# Tuning a minibinder against a glyoxalase-family protein

A phenylalanine is the only aromatic residue at this binding site, which spans strands, helices and loops of a glyoxalase/bleomycin resistance protein/dioxygenase from Actinomycetes. Every structure and every change in binding described here is computed, not measured.

Target: MSIETTTHINFDGQAREALDHYASVFGGEVASMTYGAMGATDEPAWADRIVFGQVTTEAGFRIMAFDVWPGQPYDQGSNAFYVYVHGDDAAEVERYWAGLLDGAEVRQPLGPSAWAPLAGQLRDRFGVVWALDVAAPQG

Starting binder: GEEERREAEERLRRRLERNSEIMLDAAFSLAEPSEEKREELRRRFDEVKERLMREFIESGDISEAAAREAVKRMDDEGEAIVAEVLN

Computed backbone of the complex, before any changes:
Amino acid sequence: MSIETTTHINFDGQAREALDHYASVFGGEVASMTYGAMGATDEPAWADRIVFGQVTTEAGFRIMAFDVWPGQPYDQGSNAFYVYVHGDDAAEVERYWAGLLDGAEVRQPLGPSAWAPLAGQLRDRFGVVWALDVAAPQG
Amino acid sequence: GEEERREAEERLRRRLERNSEIMLDAAFSLAEPSEEKREELRRRFDEVKERLMREFIESGDISEAAAREAVKRMDDEGEAIVAEVLN
């Protein structure tokens, strides 16, 4: 494989909390740096904000995030993108769903759908939209 | 057993190494520090990793919770080291 992609979701001050949350939900660890530690800002309000952050799991899940730079406009938007988690283990997907639910707005309750034995969608407490499903077995 | 303990130790070592590599790569890319500072960062990160491994082994607690706490400490202490060396 000559290329890889990584989901990169940015925030306006919530990156540390979001990364910690996703690490807890998906069973991973955070590697992070603040603007202050890197000397990347003279603004005291940014010193504790995240200039680099990454969650990884043993299973290969990976998401990156940082808090936007001082003075950079931020607009998370609505329905511009979803993070889609496709699994092959219902119990595993149900655990991730349960972890994401805290403070979330459920858009489609996790359950059977026309296209999958298990599917659901929610907007988490940081405004990120997650869609989760378990694919029907292919013989 | 003894085999389970060895496996947990090896797994934690890999996780600490991964966290360290990610943080060092980020610091090198974002700050482009001198080679002298790069060597200092590598050395200090290695020292933290070895201490955390020693503490994990000596504790006898091979639970996933203990391993996660060790990796969180690697991240926290690594960030502090970056701040000290680069500032």

The 87-residue binder meets the target mainly through helices 1 and 3. Each round makes substitutions in the incumbent, the best design so far.

## Round 1

Is I22Y with A31F affinity-enhancing, affinity-reducing or affinity-neutral?

Prediction: Strongly affinity-reducing. In helix 1, Ile22 rests against target Ala31, Phe52 and Gln54, while the binder's own Ala31 grazes target Met38. The variant has no reliable pose. The aromatic rings may be too bulky, but either could be responsible.

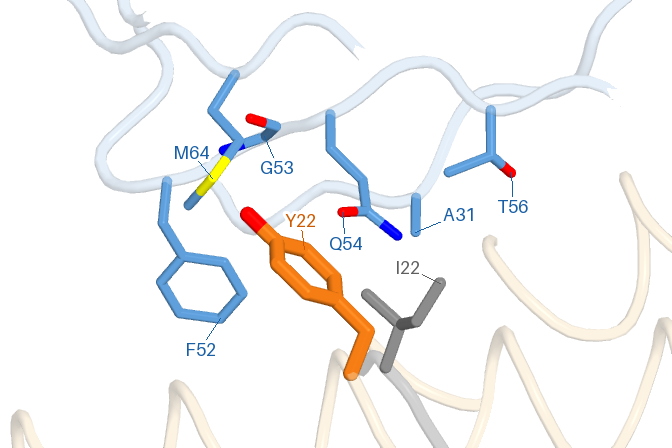
I22Y near target Ala31, Phe52 and Gln54, with the old side chain gray, the new one orange and target residues blue. Only one of the repeated predictions is pictured each time, with dashes for its possible hydrogen bonds; a bond that most other predictions lack is treated as absent in the text.

## Round 2

Which label fits R15H with E79P: beneficial, detrimental or neutral?

Prediction: Highly detrimental. Arg15 in helix 1 forms a salt bridge with target Glu29, and Glu79 in helix 3 with target Arg16. The variant cannot be placed confidently. Proline lacks a backbone NH and may disrupt helix 3.

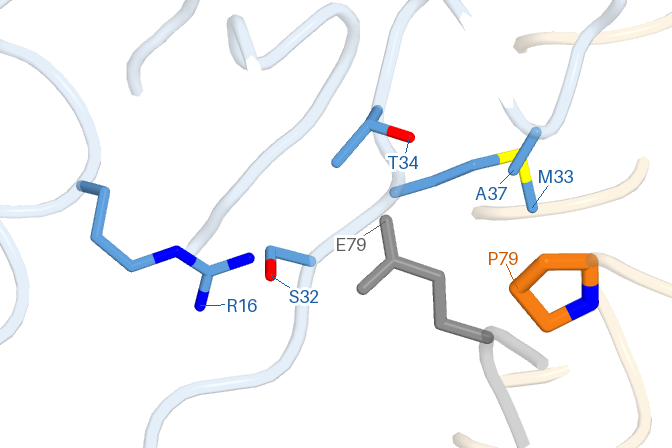
E79P near target Arg16, Met33 and Thr34.

## Round 3

Is my colleague right that the N19V, A31S, D75N variant binds more poorly than the incumbent?

Prediction: No, it binds more strongly. Position 19 trades a hydrogen bond to the target's Val30 backbone for packing against target Glu29 and Ala31. Asn75 keeps aspartate's bond to the target's Ser32 backbone without the charge, and Ser31 still only grazes target Met38. Better nonpolar coverage of the strand may help, though no substitution is isolated. All three are carried forward.

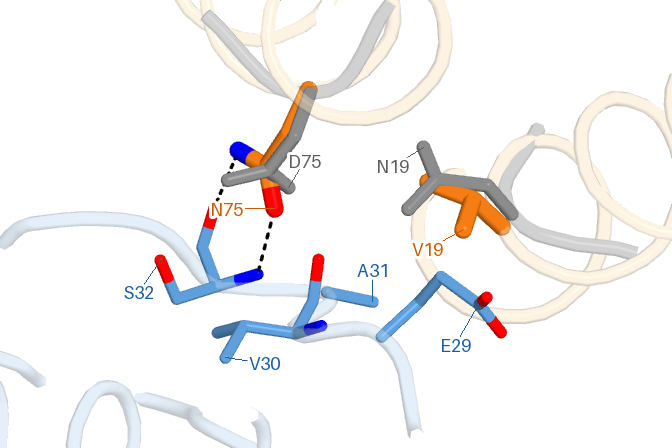
D75N and N19V along target Glu29 to Ser32.

## Round 4

Is the M23D, A27G, A83E variant worse at binding than the incumbent?

Prediction: Yes, much worse. Asp23 gains a hydrogen bond to the target's Ser32 backbone, Gly27 loses alanine's contact with target Met33, and Glu83 still meets target Ala37. Burying a charge and loosening helix 1 with glycine could outweigh the new bond.

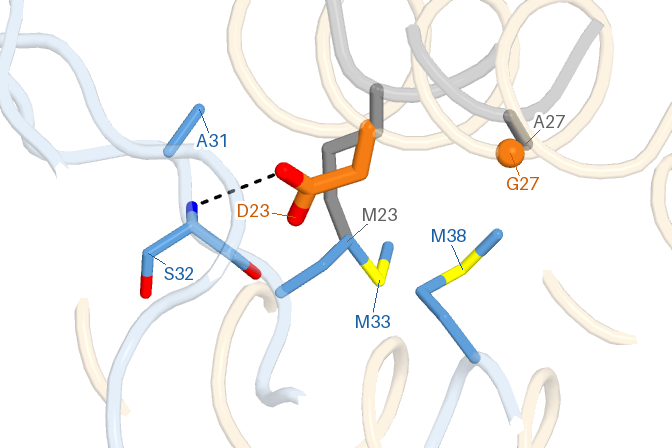
M23D and A27G near target Ser32, Met33 and Met38.

## Round 5

Do R68H, V82R and A83G together enhance affinity, reduce it or leave it unchanged?

Prediction: They reduce it sharply. In helix 3, His68 loses arginine's light touch near target Gly28, and Gly83 lets go of target Ala37. Arg82 keeps valine's contact with target Met33 and adds Met38, but this greasy patch probably suits a charge poorly.

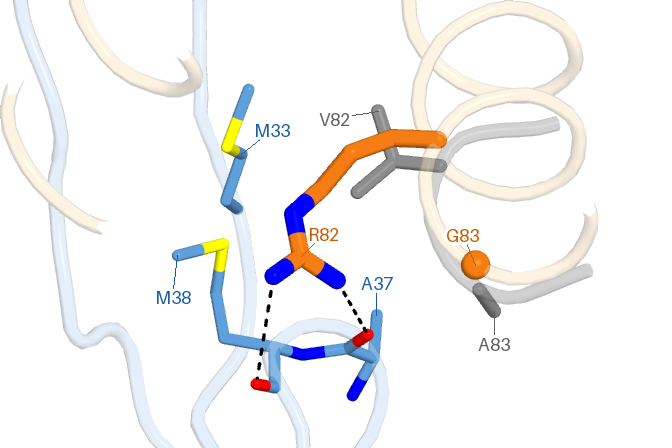
V82R and A83G near target Met33, Ala37 and Met38.

## Round 6

Is R15H with L30Y beneficial, detrimental or neutral?

Prediction: Detrimental. His15 replaces the salt bridge to target Glu29 with a hydrogen bond. Tyr30 keeps leucine's packing on target Met38 and also reaches Ala40. The added surface may not repay the lost charge pairing.

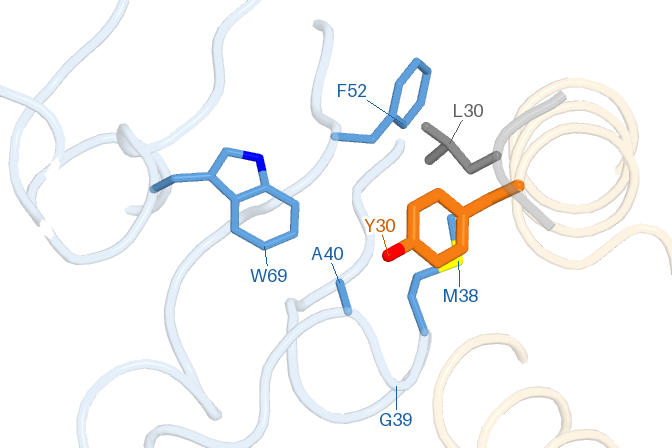
L30Y near target Met38, Ala40 and Phe52.

## Round 7

My colleague expects R14K, R15G and A83N to weaken binding. Do you agree?

Prediction: Yes, binding weakens. Lys14 drops arginine's salt bridge to target Glu58, and Gly15 drops the one to target Glu29. Asn83 still contacts target Ala37, so the lost charge pairs are the likelier cause.

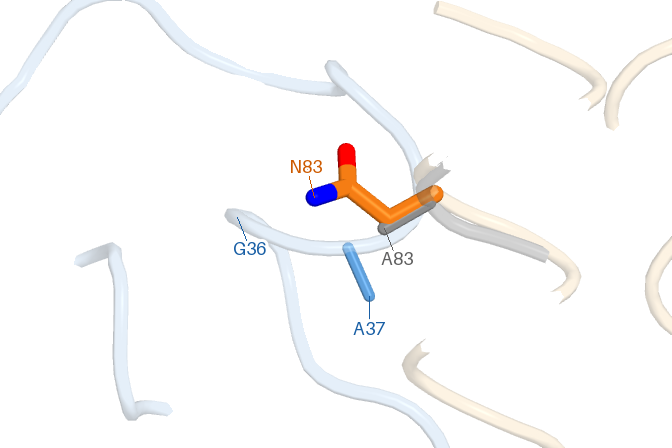
A83N near target Gly36 and Ala37.

## Round 8

Does R18Q with V19L bind worse than the incumbent?

Prediction: Yes, it does. Gln18 gives up a salt bridge to target Glu29 and merely brushes target Thr56. Leu19 retains target Ala31 but loses valine's contact with Glu29. Helix 1 also loses its salt bridges to target Glu58, suggesting a looser hold on both acids.

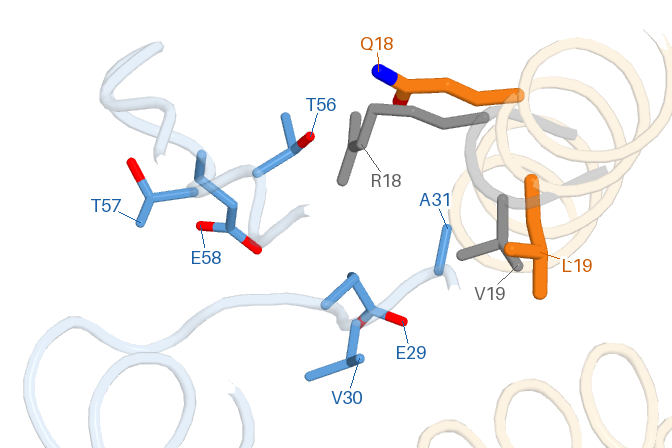
V19L and R18Q near target Glu29, Ala31, Thr56 and Glu58.

## Round 9

How would you categorise M23K with N75V: affinity-enhancing, affinity-reducing or affinity-neutral?

Prediction: Strongly affinity-reducing. Met23 lies loosely over target Ala31 to Met33, and Asn75 bonds to the target's Ser32 backbone. No convincing pose emerges for the variant. Valine's side chain cannot make that bond, and lysine may bury an unpaired charge.

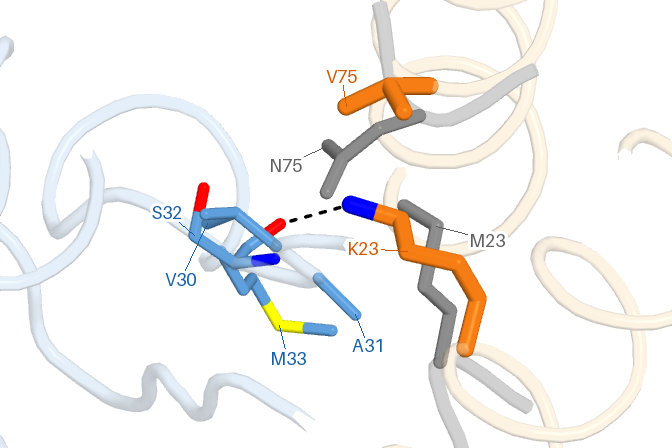
M23K and N75V along target Val30 to Met33.

## Round 10

Which describes M23Q with A27V: beneficial, detrimental or neutral?

Prediction: Beneficial. Where methionine hardly touches, Gln23 packs against target Ala31 and Met33 and hydrogen-bonds to the Ser32 backbone. Asp23 makes similar contacts in round 4, so glutamine's neutrality may matter, although the accompanying substitutions differ. Val27 extends alanine's reach from target Met33 to Met38. Both join the incumbent, with the credit undivided.

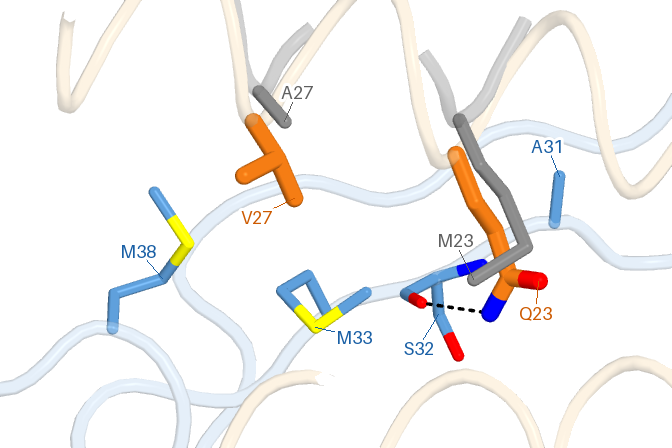
M23Q and A27V near target Ala31, Ser32, Met33 and Met38.

## Round 11

Is it true, as my colleague thinks, that I22T with K72R binds more poorly?

Prediction: No, binding is comparable. Thr22 keeps target Ala31 and Phe52 but loses Gln54, perhaps sufficing because it shares isoleucine's branched shape. Lys72 sits near the like-charged target Arg16, whereas Arg72 makes no lasting contact. The incumbent stays.

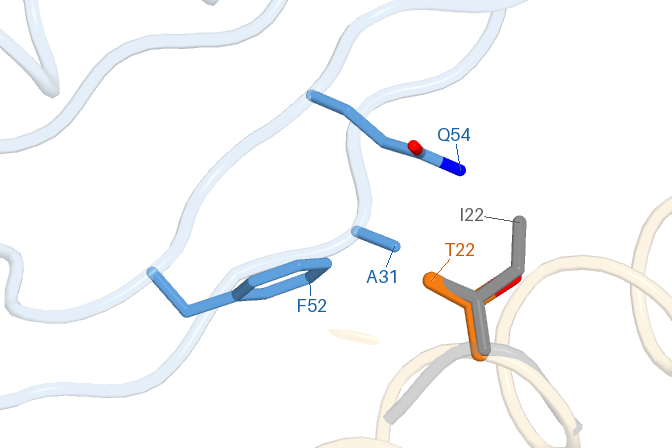
I22T near target Ala31, Phe52 and Gln54.

## Round 12

Is V71L with E79V worse at binding than the incumbent?

Prediction: No, it is about equivalent. Leu71 lies against target Glu29, as valine does. Val79 gives up glutamate's bonds to target Arg16 and Ser32 but packs against target Met33 and Thr34. Binder Asp76 now pairs with Arg16, which may compensate. Neither substitution is kept.

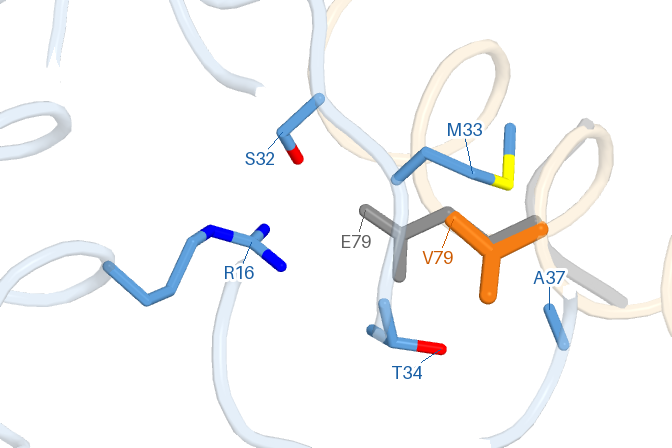
E79V near target Arg16, Met33 and Thr34.

## Round 13

Are V27Y, N75Q and A83S together affinity-enhancing, affinity-reducing or affinity-neutral?

Prediction: Strongly affinity-reducing. Tyr27 keeps target Met38 but loses Met33. Gln75 retains the bonds to target Ser32, and Ser83 still meets target Ala37. Binder Val19 and Arg68 lose contacts too, so the larger side chains may shift the helices.

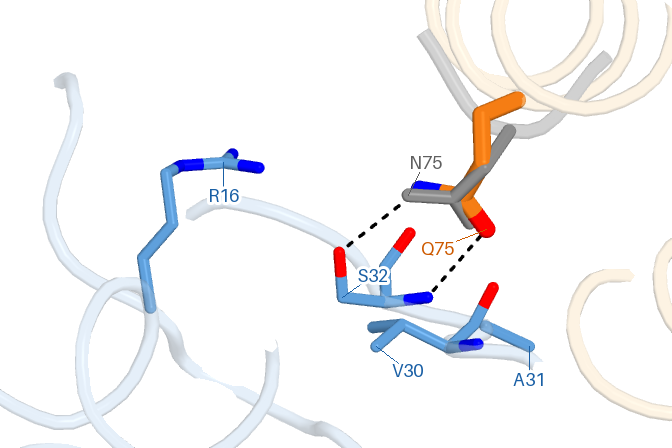
N75Q near target Ala31 and Ser32.

## Round 14

What label would you give R15Y with N75Y: beneficial, detrimental or neutral?

Prediction: Highly detrimental. The substitutions remove the charge that pairs with target Glu29 and the amide that bonds to target Ser32. No dependable pose results, and a ring at 75 may crowd the strand.

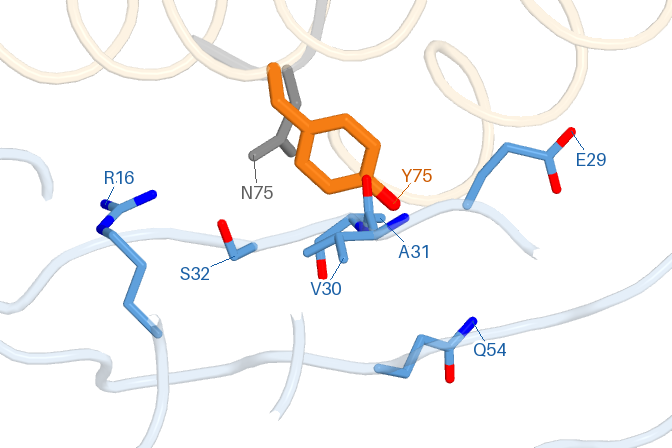
N75Y near target Val30, Ala31 and Ser32, with the variant laid onto the earlier design's pose.

## Round 15

My colleague suspects that S31E with E79M binds more poorly. Is that so?

Prediction: Yes, your colleague is right. Glu31 presses on target Met38, which serine only skims. Met79 packs along target Ser32 to Thr34 without the salt bridge to Arg16. Binder Leu86 and Asn87 lose contacts as well. Since Val79 is tolerated, the new charge beside Met38 may contribute.

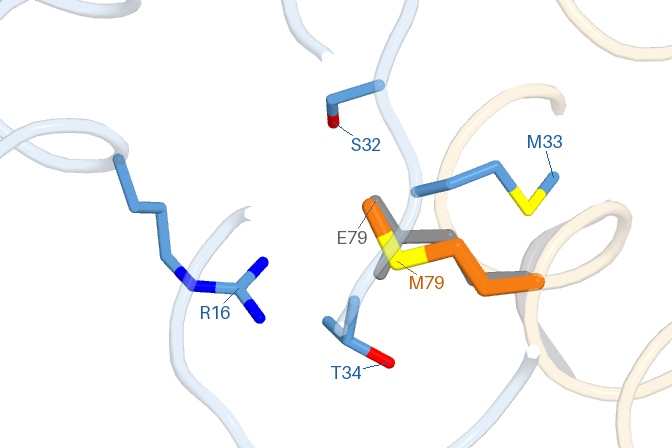
E79M near target Arg16, Ser32, Met33 and Thr34.

## Round 16

Does N75L with L86I bind worse than the incumbent?

Prediction: Yes, far worse. Leu75 packs against target Val30 and Ala31 but cannot hydrogen-bond to Ser32, plausibly leaving the strand's polar groups unsatisfied. Near the end of helix 3, Ile86 scarcely reaches target Met38, against which leucine packs.

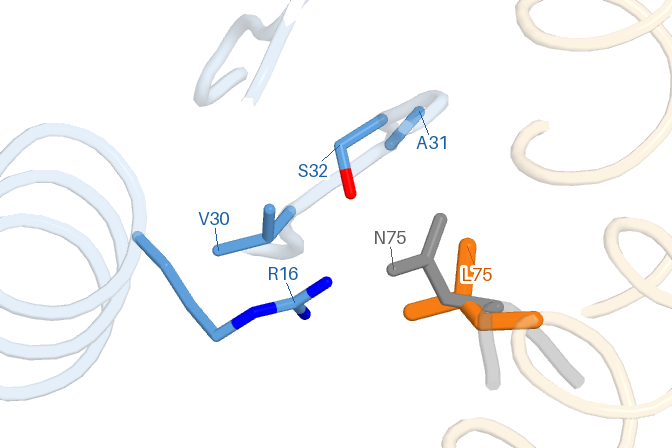
N75L near target Val30, Ala31 and Ser32.

## Round 17

Do I22T, K72R and E79V together enhance affinity, reduce it or leave it unchanged?

Prediction: They leave it about unchanged. Thr22 again loses target Gln54, Arg72 only brushes target Arg16, and Val79 packs against target Met33 and Thr34 while binder Asp76 takes over the Arg16 salt bridge. Comparison with round 11 suggests that E79V itself costs little. The incumbent stays.

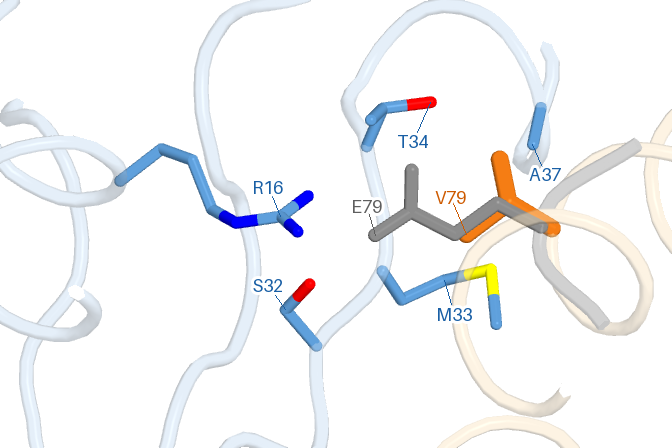
E79V near target Arg16, Ser32, Met33 and Thr34.

## What the target wants

The best design comes from round 10. It carries N19V, M23Q, A27V, A31S and D75N, and is predicted to bind far better than the start.

Final binder: GEEERREAEERLRRRLERVSEIQLDAVFSLSEPSEEKREELRRRFDEVKERLMREFIESGDISEAAAREAVKRMNDEGEAIVAEVLN

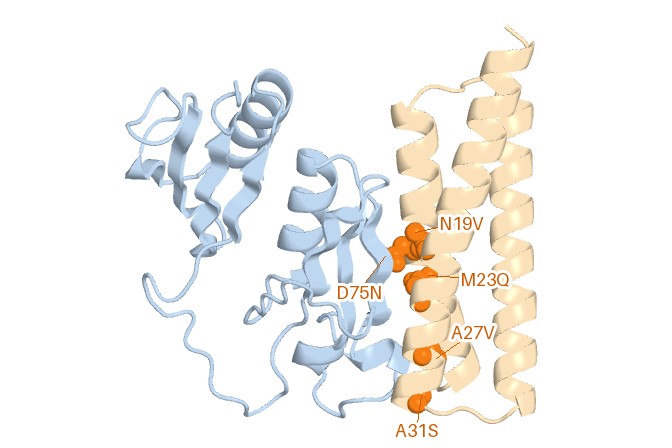
The final complex, target pale blue and binder pale orange, with side chains that differ from the start as orange spheres.

The predictions favor neutral amides at binder positions 23 and 75, both bonding to the target's Ser32 backbone: glutamine at 23 and the shorter asparagine at 75. They favor compact, mostly nonpolar side chains around them, with Val19 and Ile22 over target Ala31, Ile22 and Ala26 against target Phe52, and Val27, Leu30, Val82, Ala83 and Leu86 covering target Met33, Ala37 and Met38. Binder arginines at 11, 15 and 18 complement target Glu58 and Glu29. Position 22 also accepts threonine, and 79 accepts valine.

Because substitutions come in groups, the warnings are inferences. The predictions disfavor charges beside the target's methionines, aromatic rings at 22, 27 or 75, hydrophobic residues at 75, glycine or proline in the contacting helices, and loss of Arg15 or Arg18.